Fitting a helical minibinder to a DUF721 domain-containing protein

This site on a DUF721 domain-containing protein poses a mixed chemical problem. Nonpolar side chains lie beside charged ones and open stretches of backbone, so a binder must cover the greasy patches while leaving polar groups with partners. The structures and effects on binding described here are a prediction model's presumably reasonable guesses, not measurements.

Target sequence: MIATAWNNGKHNPSGAGYGLKLAPADRDAYFSKRWKSIILELPYRGHWVKVEINVAKKSFWDSRCRELINKDIGRWLIATRLAPWSKGRPPRIEIEPLGGRRFGVLGFAAR

Starting binder, 80 residues: SSEEKRRFYERKLAASQKLKASLKKQVAVTRKQVNGLGPAAAKSGSPEYRAKKQELTNLESDYSQTVPFIAFYKAMVKAQ

Computed backbone of the complex, before any changes:
């Protein structure tokens, strides 16, 4: 699935207010309302970092939001120099389901 | 397997390098078009100038994003 990097508009250098926004079809196909959290595996400096993300939020299941939000996602985007980005040009990130509640970053999609 | 992952990331790396080269050309062409509108259009901020400048900004942003993409794919190839 392809996620779009998302920010609340502040581009906080702490990584707060960053996330990954999902298409509605991908949220419905790969996520369960019964889950409290998922694990996202982020590749960083030759190793994998596991980030736990709350998906029990009403806003995640809202038609407009659909965001995986965690400060460590923001830290990862900043550390890899994918963030900040020009308005309207967020990076597109390819995410692979790894089975169950586990997901991994596979790469990037071109515009 | 490690070999399959390496081939996958090698294909991604090649595609990203090709994209970077293509965007470099598009940036150069679009920059000439912006400059060709002249200093009066730039000072006035005409609709034509603003649209072309925005196009240039978008291409420059896309070009800049290929740098971390390439760095990521190079690291993934090396790690296999």
């Amino acid at each position: 699935m392809i996620a779009t990097a998302w920010n609340n508009g502040k581009h906080n250098p702490s990584g707060a207010g960053y996330g990954l926004k999902l298409a509605p079809a991908d949220r419905d196909a790969y996520f369960s309302k019964r889950w409290k959290s998922i694990i996202l595996e982020l590749p960083y400096r030759g190793h994998w970092v596991k980030v736990e993300i709350n998906v029990a939020k009403k806003s995640f299941w809202d038609s407009r939001c659909r965001e995986l939000i965690n400060k460590d996602i923001g830290r990862w985007l900043i550390a890899t120099r994918l963030a900040p980005w020009s308005k309207g040009r967020p990076p597109r990130i390819e995410i692979e389901p790894l089975g169950g509640r586990r997901f991994g970053v596979l790469g990037f999609a071109a515009r | 397997s490690s070999e399959e992952k390496r081939r996958f990331y090698e294909r991604k790396l090649a595609a990203s390098q090709k994209l970077k080269a293509s965007l470099k050309k598009q940036v150069a062409v679009t920059r000439k078009q912006v400059n060709g509108l002249g200093p009066a259009a730039a000072k006035s901020g005409s609709p034509e100038y603003r649209a072309k400048k925005q196009e240039l900004t978008n291409l420059e942003s896309d070009y800049s994003q290929t740098v971390p993409f390439i760095a990521f794919y190079k690291a993934m190839v090396k790690a296999q």

The binder meets the target with its first and third helices. Each variant is made from, and compared with, the best design so far, called the parent.

1. The variant has glutamate in place of Pro68, a third-helix residue resting on the target's Leu82. Predicted binding is reduced. The binder adopts a different pose, with Glu68 only grazing target Arg45. A charge probably suits the nonpolar leucine contact poorly.

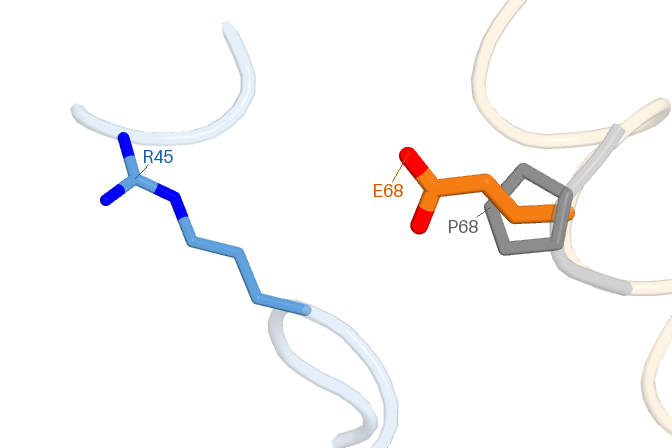
Glutamate (orange) in place of Pro68 (gray) near target Arg45 (blue), with the parent laid onto the new pose. Dashes in these pictures mark polar contacts in a single prediction; only those that persist from model to model count as bonds in the text.

2. Leucine in place of Pro68 comes with methionine in place of Phe72, whose ring covers target Pro43, Leu106, Gly107 and Phe108. The pair is computed to be unfavorable. Leu68 touches target Arg81 as well as Leu82, but Met72 keeps only Pro43 and Phe108. Either substitution could be responsible.

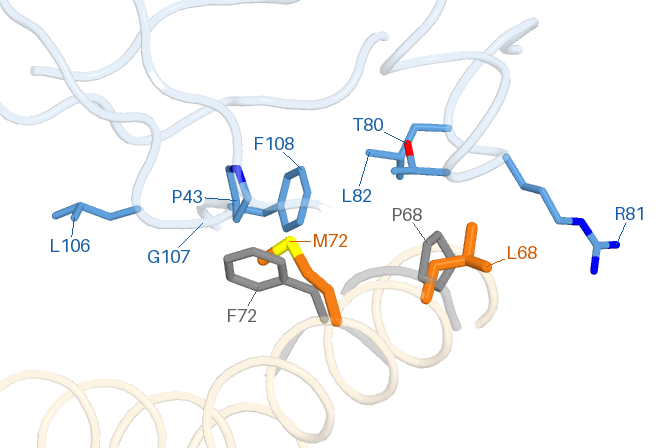
Leucine in place of Pro68 and methionine in place of Phe72, with target Pro43, Arg81, Leu82 and Phe108.

3. Tryptophan goes in place of both Phe72 and Gln65, which hydrogen-bonds to the target's Arg89 backbone and lies against its Pro91. The predicted effect is strongly negative. No reliable arrangement of the complex emerges; two such large rings may be hard to accommodate.

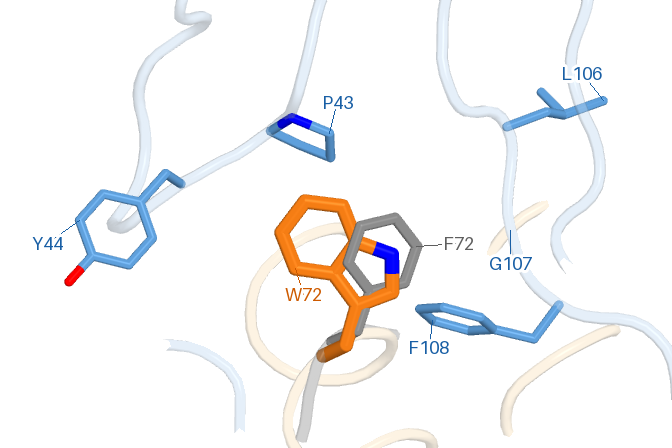
Tryptophan in place of Phe72, laid onto the parent's pose, with target Pro43, Tyr44, Leu106 and Phe108.

4. Tyrosine in place of Pro68 and valine in place of Met76 alter the contacts with target Leu82 and Trp48, respectively. Together they are predicted to impair binding severely. The binder cannot be placed with confidence, so crowding by tyrosine and valine's shorter reach are only possible causes.

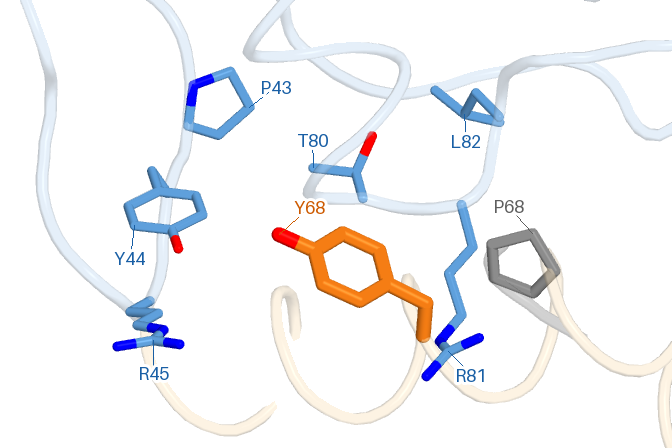
Tyrosine in place of Pro68, with target Tyr44, Thr80, Arg81 and Leu82.

5. Alanine in place of Pro68 changes the residue against target Leu82. This is predicted to improve binding, and the variant becomes the parent. Ala68 keeps the same contact, so the benefit may lie within the helix: alanine supplies the backbone hydrogen-bond donor that proline lacks.

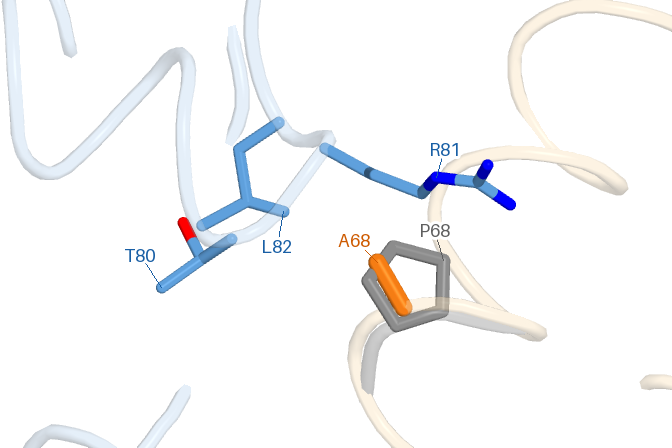
Alanine in place of Pro68, with target Thr80, Arg81 and Leu82.

6. Glutamate goes in place of Asn58, which leans on target Arg89. Predicted binding is greatly reduced. In a shifted pose, Glu58 forms a salt bridge with Arg89 and hydrogen-bonds to target Ser86, but the binder's Asp62 and Gln65 lose their bonds to Arg89. The new charge pair seems to displace a better existing arrangement.

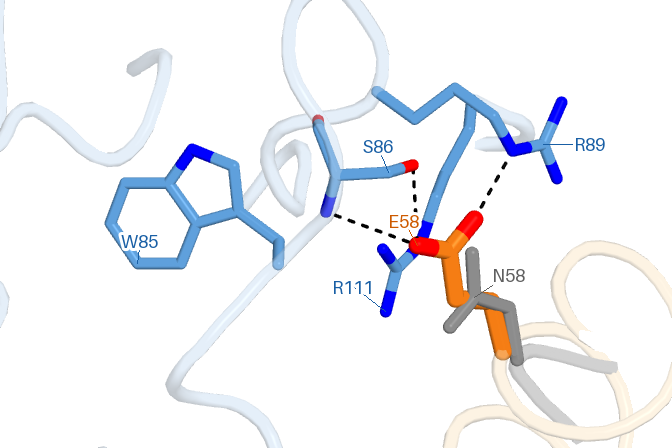
Glutamate in place of Asn58 near target Ser86, Arg89 and Arg111, with the parent laid onto the new pose.

7. Valine stands in place of both Gln65, the partner of target Arg89 and Pro91, and Phe72, which spans target Pro43 and Leu106 through Phe108. The result is computed to be highly unfavorable. Val65 meets target Leu82 and Phe108 but has no side-chain group for hydrogen bonding, and Val72 retains only Pro43. Lost polarity, lost coverage or valine's modest helix preference could each contribute.

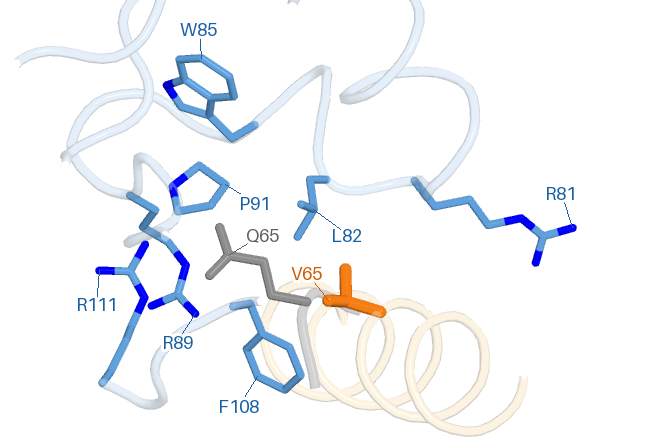
Valine in place of Gln65, with target Leu82, Arg89, Pro91 and Phe108.

8. Histidine in place of Thr57, which just brushes target Ser86, accompanies valine in place of Phe72. Predicted binding is essentially unchanged, and the parent stays. His57 settles against Ser86, Val72 touches target Pro43 and Thr80, and the binder's Phe69 gains target Ile93 and Gly107. A ring at 72 thus appears dispensable, which casts suspicion on Val65 in the previous variant, unless histidine is compensating here.

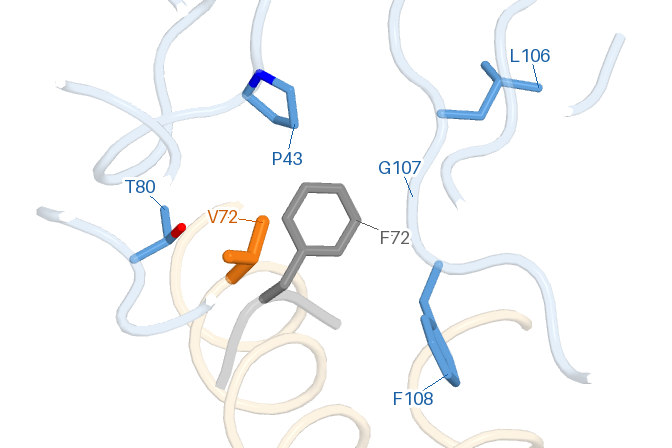
Valine in place of Phe72, with target Pro43, Thr80 and Phe108.

9. Tyrosine in place of Ala68, beside target Leu82, is paired with alanine in place of Tyr73, which covers target Gly107 and hydrogen-bonds to the Phe108 backbone. The predicted effect is sharply negative. The binder sits differently, with Tyr68 scarcely reaching target Tyr44 and Ala73 making no lasting contact. Added bulk at 68 and a missing anchor at 73 are both plausible causes.

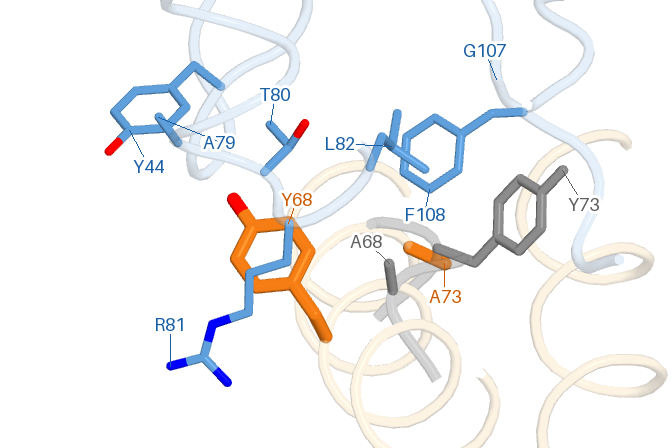
Tyrosine in place of Ala68 and alanine in place of Tyr73, with target Tyr44, Leu82, Gly107 and Phe108.

10. Tyrosine in place of Ser16, a first-helix residue with no stable target contact, comes with isoleucine in place of Phe72. Predicted binding is improved, and both are carried forward. The pose shifts: Tyr16 lies against target Phe108 and hydrogen-bonds to its backbone, while Ile72 touches target Pro43. The binder's Tyr9 moves its hydrogen bond from the target's Leu106 backbone to Trp48. A new first-helix anchor may explain the gain, though neither substitution is tested alone.

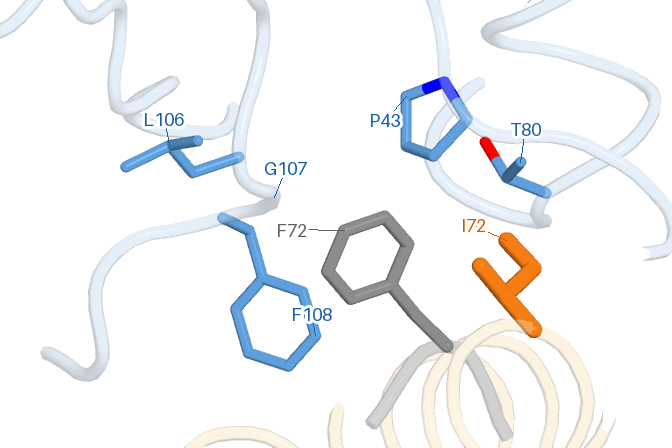
Isoleucine in place of Phe72, with target Pro43, Thr80, Leu106 and Phe108.

11. Serine goes in place of Asn58, next to target Arg89, and leucine in place of Ala79, which skims target Gly46. This is predicted to impair binding greatly. With no dependable pose, there are no contacts to explain why.

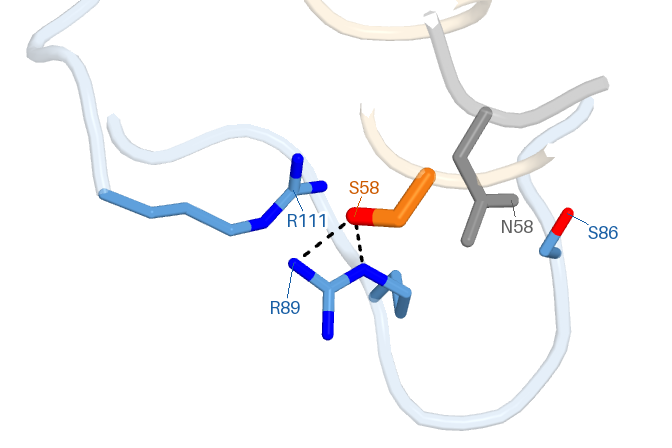
Serine in place of Asn58, with target Ser86, Arg89 and Arg111.

12. Arginine in place of Lys12, the salt-bridge partner of target Glu94, joins isoleucine in place of Ala68, which in this parent touches target Thr80. The predicted effect is about neutral, and neither is kept. Arg12 preserves the bridge and adds a hydrogen bond to the target's Leu106 backbone, while Ile68 reaches target Thr80 and Arg81. Extra contacts need not bring a net gain, perhaps because ordering side chains and stripping away water have costs.

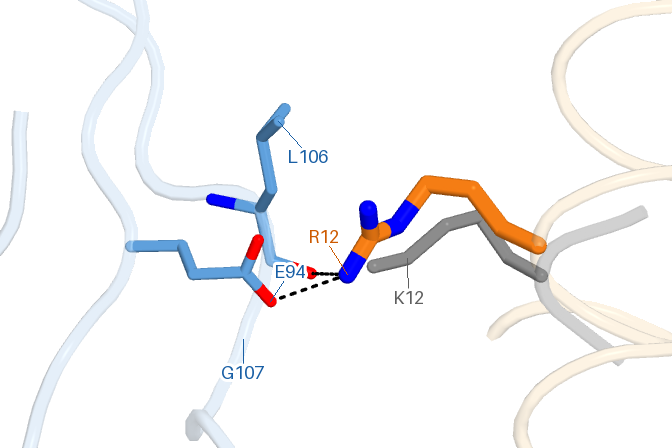
Arginine in place of Lys12, with target Glu94, Leu106 and Gly107.

13. Phenylalanine goes in place of Tyr16, which contacts target Phe108 through both packing and a backbone hydrogen bond. The substitution is computed to be unfavorable. The ring still meets Phe108, but the bond is gone. Since the two side chains differ only by a hydroxyl, that group probably contributes to the interface.

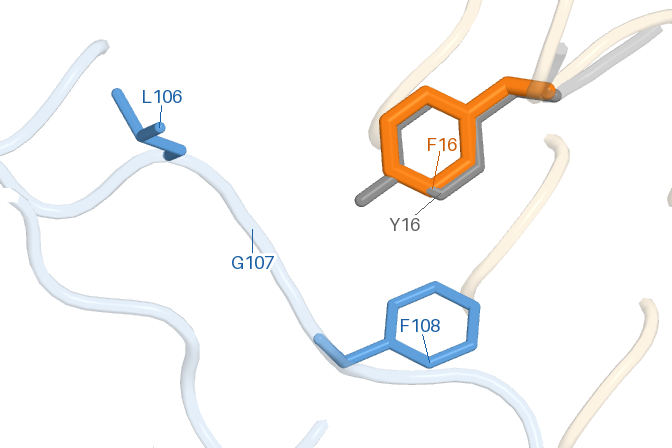
Phenylalanine in place of Tyr16, with target Leu106, Gly107 and Phe108.

14. Tryptophan in place of Tyr9, which touches and hydrogen-bonds to target Trp48, accompanies glycine in place of Ala75, at the fringe of target Arg45 and Gly46. The predicted effect is positive, making this the parent. Trp9 spans target Trp48 and Leu106, while Gly75 hardly meets the target. In the shifted pose, the binder's Tyr16 gives up packing against Phe108 but adds a bond to the target's Ala110 backbone, and Gln65 regains its bond to Arg89. The broader ring plausibly helps, although glycine's share cannot be separated.

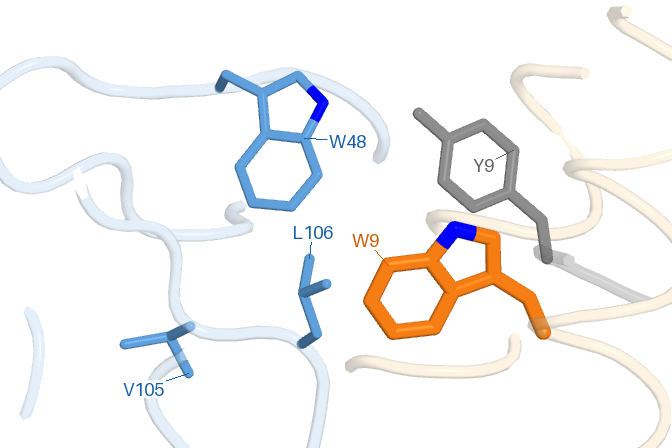
Tryptophan in place of Tyr9, with target Trp48, Val105 and Leu106.

15. Leucine goes in place of Phe69, which nestles among target Leu82, Pro91 and Phe108, and valine in place of Ile72, now against target Pro43, Thr80 and Phe108. Predicted binding is much reduced. Leu69 loses Pro91 and Val72 loses Phe108, suggesting that trimming both neighbors leaves the nonpolar center underfilled.

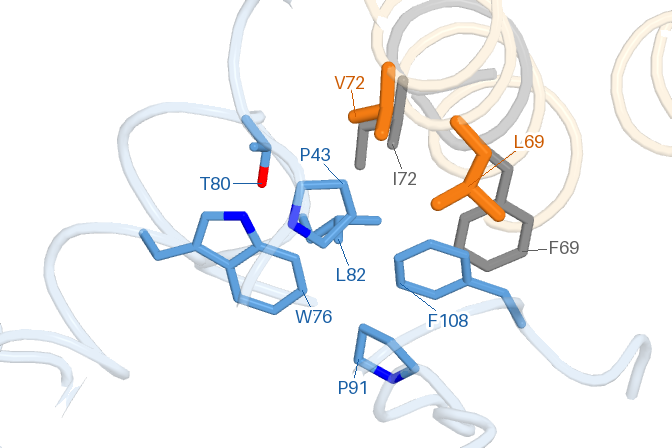
Leucine in place of Phe69 and valine in place of Ile72, with target Pro43, Leu82, Pro91 and Phe108.

16. Valine in place of Phe8 and isoleucine in place of Ala68 change the residues on target Leu106 and Leu82, respectively. They are predicted to impair binding. Val8 loses steady contact, and Ile68 lies on target Thr80 and Arg81 in a shifted pose. Because isoleucine is tolerated in variant 12, the missing ring is the likelier cause, though the backgrounds differ.

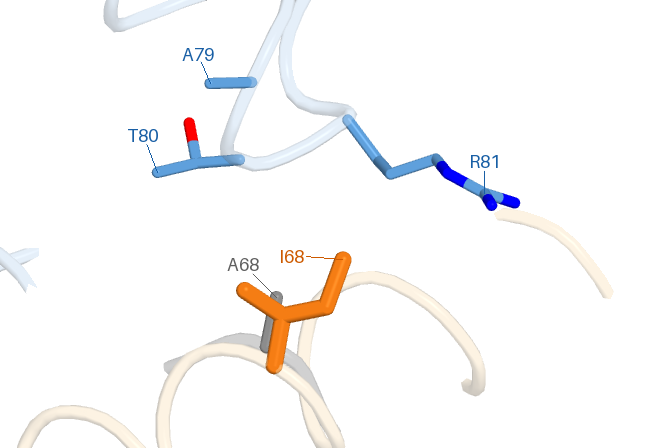
Isoleucine in place of Ala68 near target Thr80 and Arg81, with the parent laid onto the new pose.

17. Valine in place of Trp9, which bridges target Trp48 and Leu106, comes with methionine in place of Gln65, bonded to the target's Arg89 backbone. The combination is computed to be very unfavorable. The binder shifts, Val9 barely reaches Trp48, and Met65 turns to target Leu82 and Phe108. Losing aromatic coverage and a polar side chain together may account for the decline.

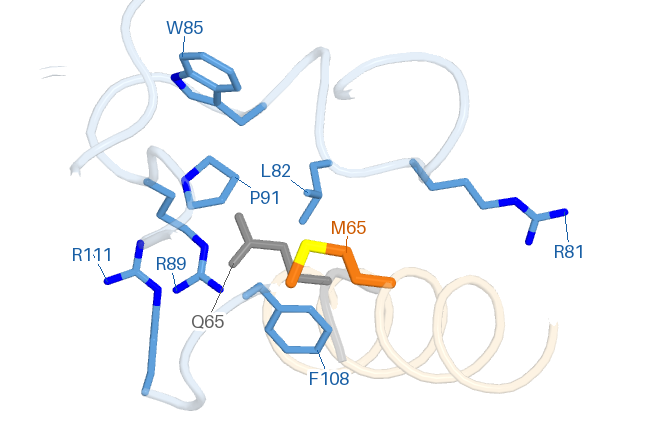
Methionine in place of Gln65, with target Leu82, Arg89, Pro91 and Phe108.

18. Glutamate in place of Asn58, against target Arg89, is combined with histidine in place of Ala79, against target Gly46. The predicted effect is large and negative. Glu58 again forms a salt bridge with Arg89, and His79 stays on Gly46, but the binder's Lys12 and Tyr73 lose packing with target Gly107 and Phe108, respectively. Variant 6 points toward glutamate as a cause, without clearing histidine.

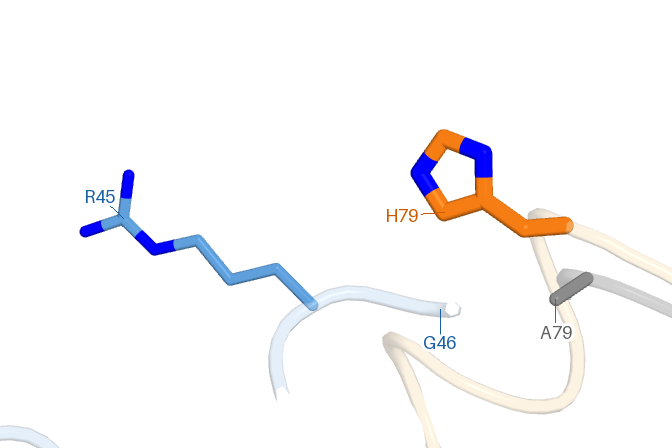
Histidine in place of Ala79, with target Arg45 and Gly46.

19. Asparagine in place of Gln65 shortens the amide side chain that reaches the target's Arg89 backbone and Pro91. Predicted binding is roughly unchanged, so the parent is retained. Asn65 touches target Leu82, Pro91 and Phe108 without the backbone bond, while the pose shifts and the binder's Asn58 gains a hydrogen bond to Arg89. The glutamine's bond therefore appears replaceable.

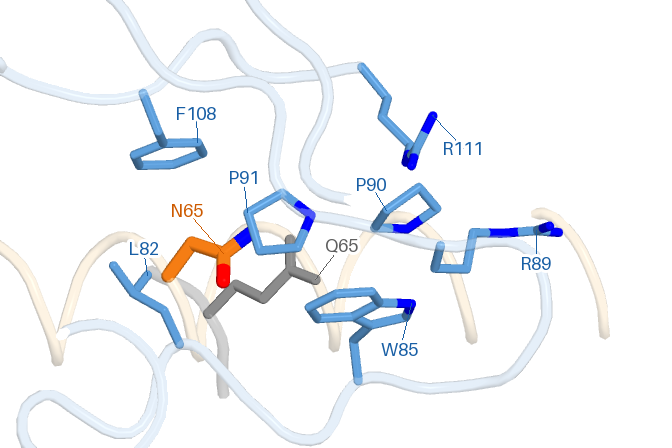
Asparagine in place of Gln65, with target Leu82, Arg89, Pro91 and Phe108.

The best design is variant 14, which differs from the start by Trp9, Tyr16, Ala68, Ile72 and Gly75. Its predicted binding is greatly improved over the starting binder's, and its interface is modelled with confidence.

Final sequence: SSEEKRRFWERKLAAYQKLKASLKKQVAVTRKQVNGLGPAAAKSGSPEYRAKKQELTNLESDYSQTVAFIAIYKGMVKAQ

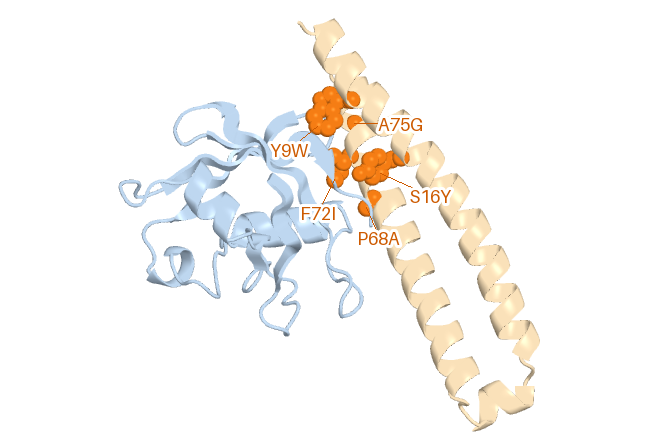
The final complex, with the target pale blue, the binder pale orange and side chains that differ from the start as orange spheres.

The predictions favor a binder with a well-filled nonpolar center and hydrogen bonds to the target's backbone. On the first helix, aromatic Phe8 and Trp9 cover target Leu106 and Trp48, a positive side chain at 12 pairs with target Glu94, and Tyr16 offers its hydroxyl to the target backbone at Phe108 and Ala110. On the third, Phe69 and Ile72 flank target Phe108, Tyr73 bonds to its backbone, and Met76 covers target Pro43, Gly46 and Trp48. Alanine is preferred at binder position 68. Around target Arg89, the favored arrangement is the binder's Asp62 with neutral amides at 58 and 65.

The predictions argue against glutamate at binder positions 58 or 68 and against removing the hydroxyl at 16. Less certainly, because the evidence comes from paired substitutions, they also disfavor tyrosine at 68, nonpolar residues at 65, and smaller side chains in place of the rings at 8, 9, 69 and 73.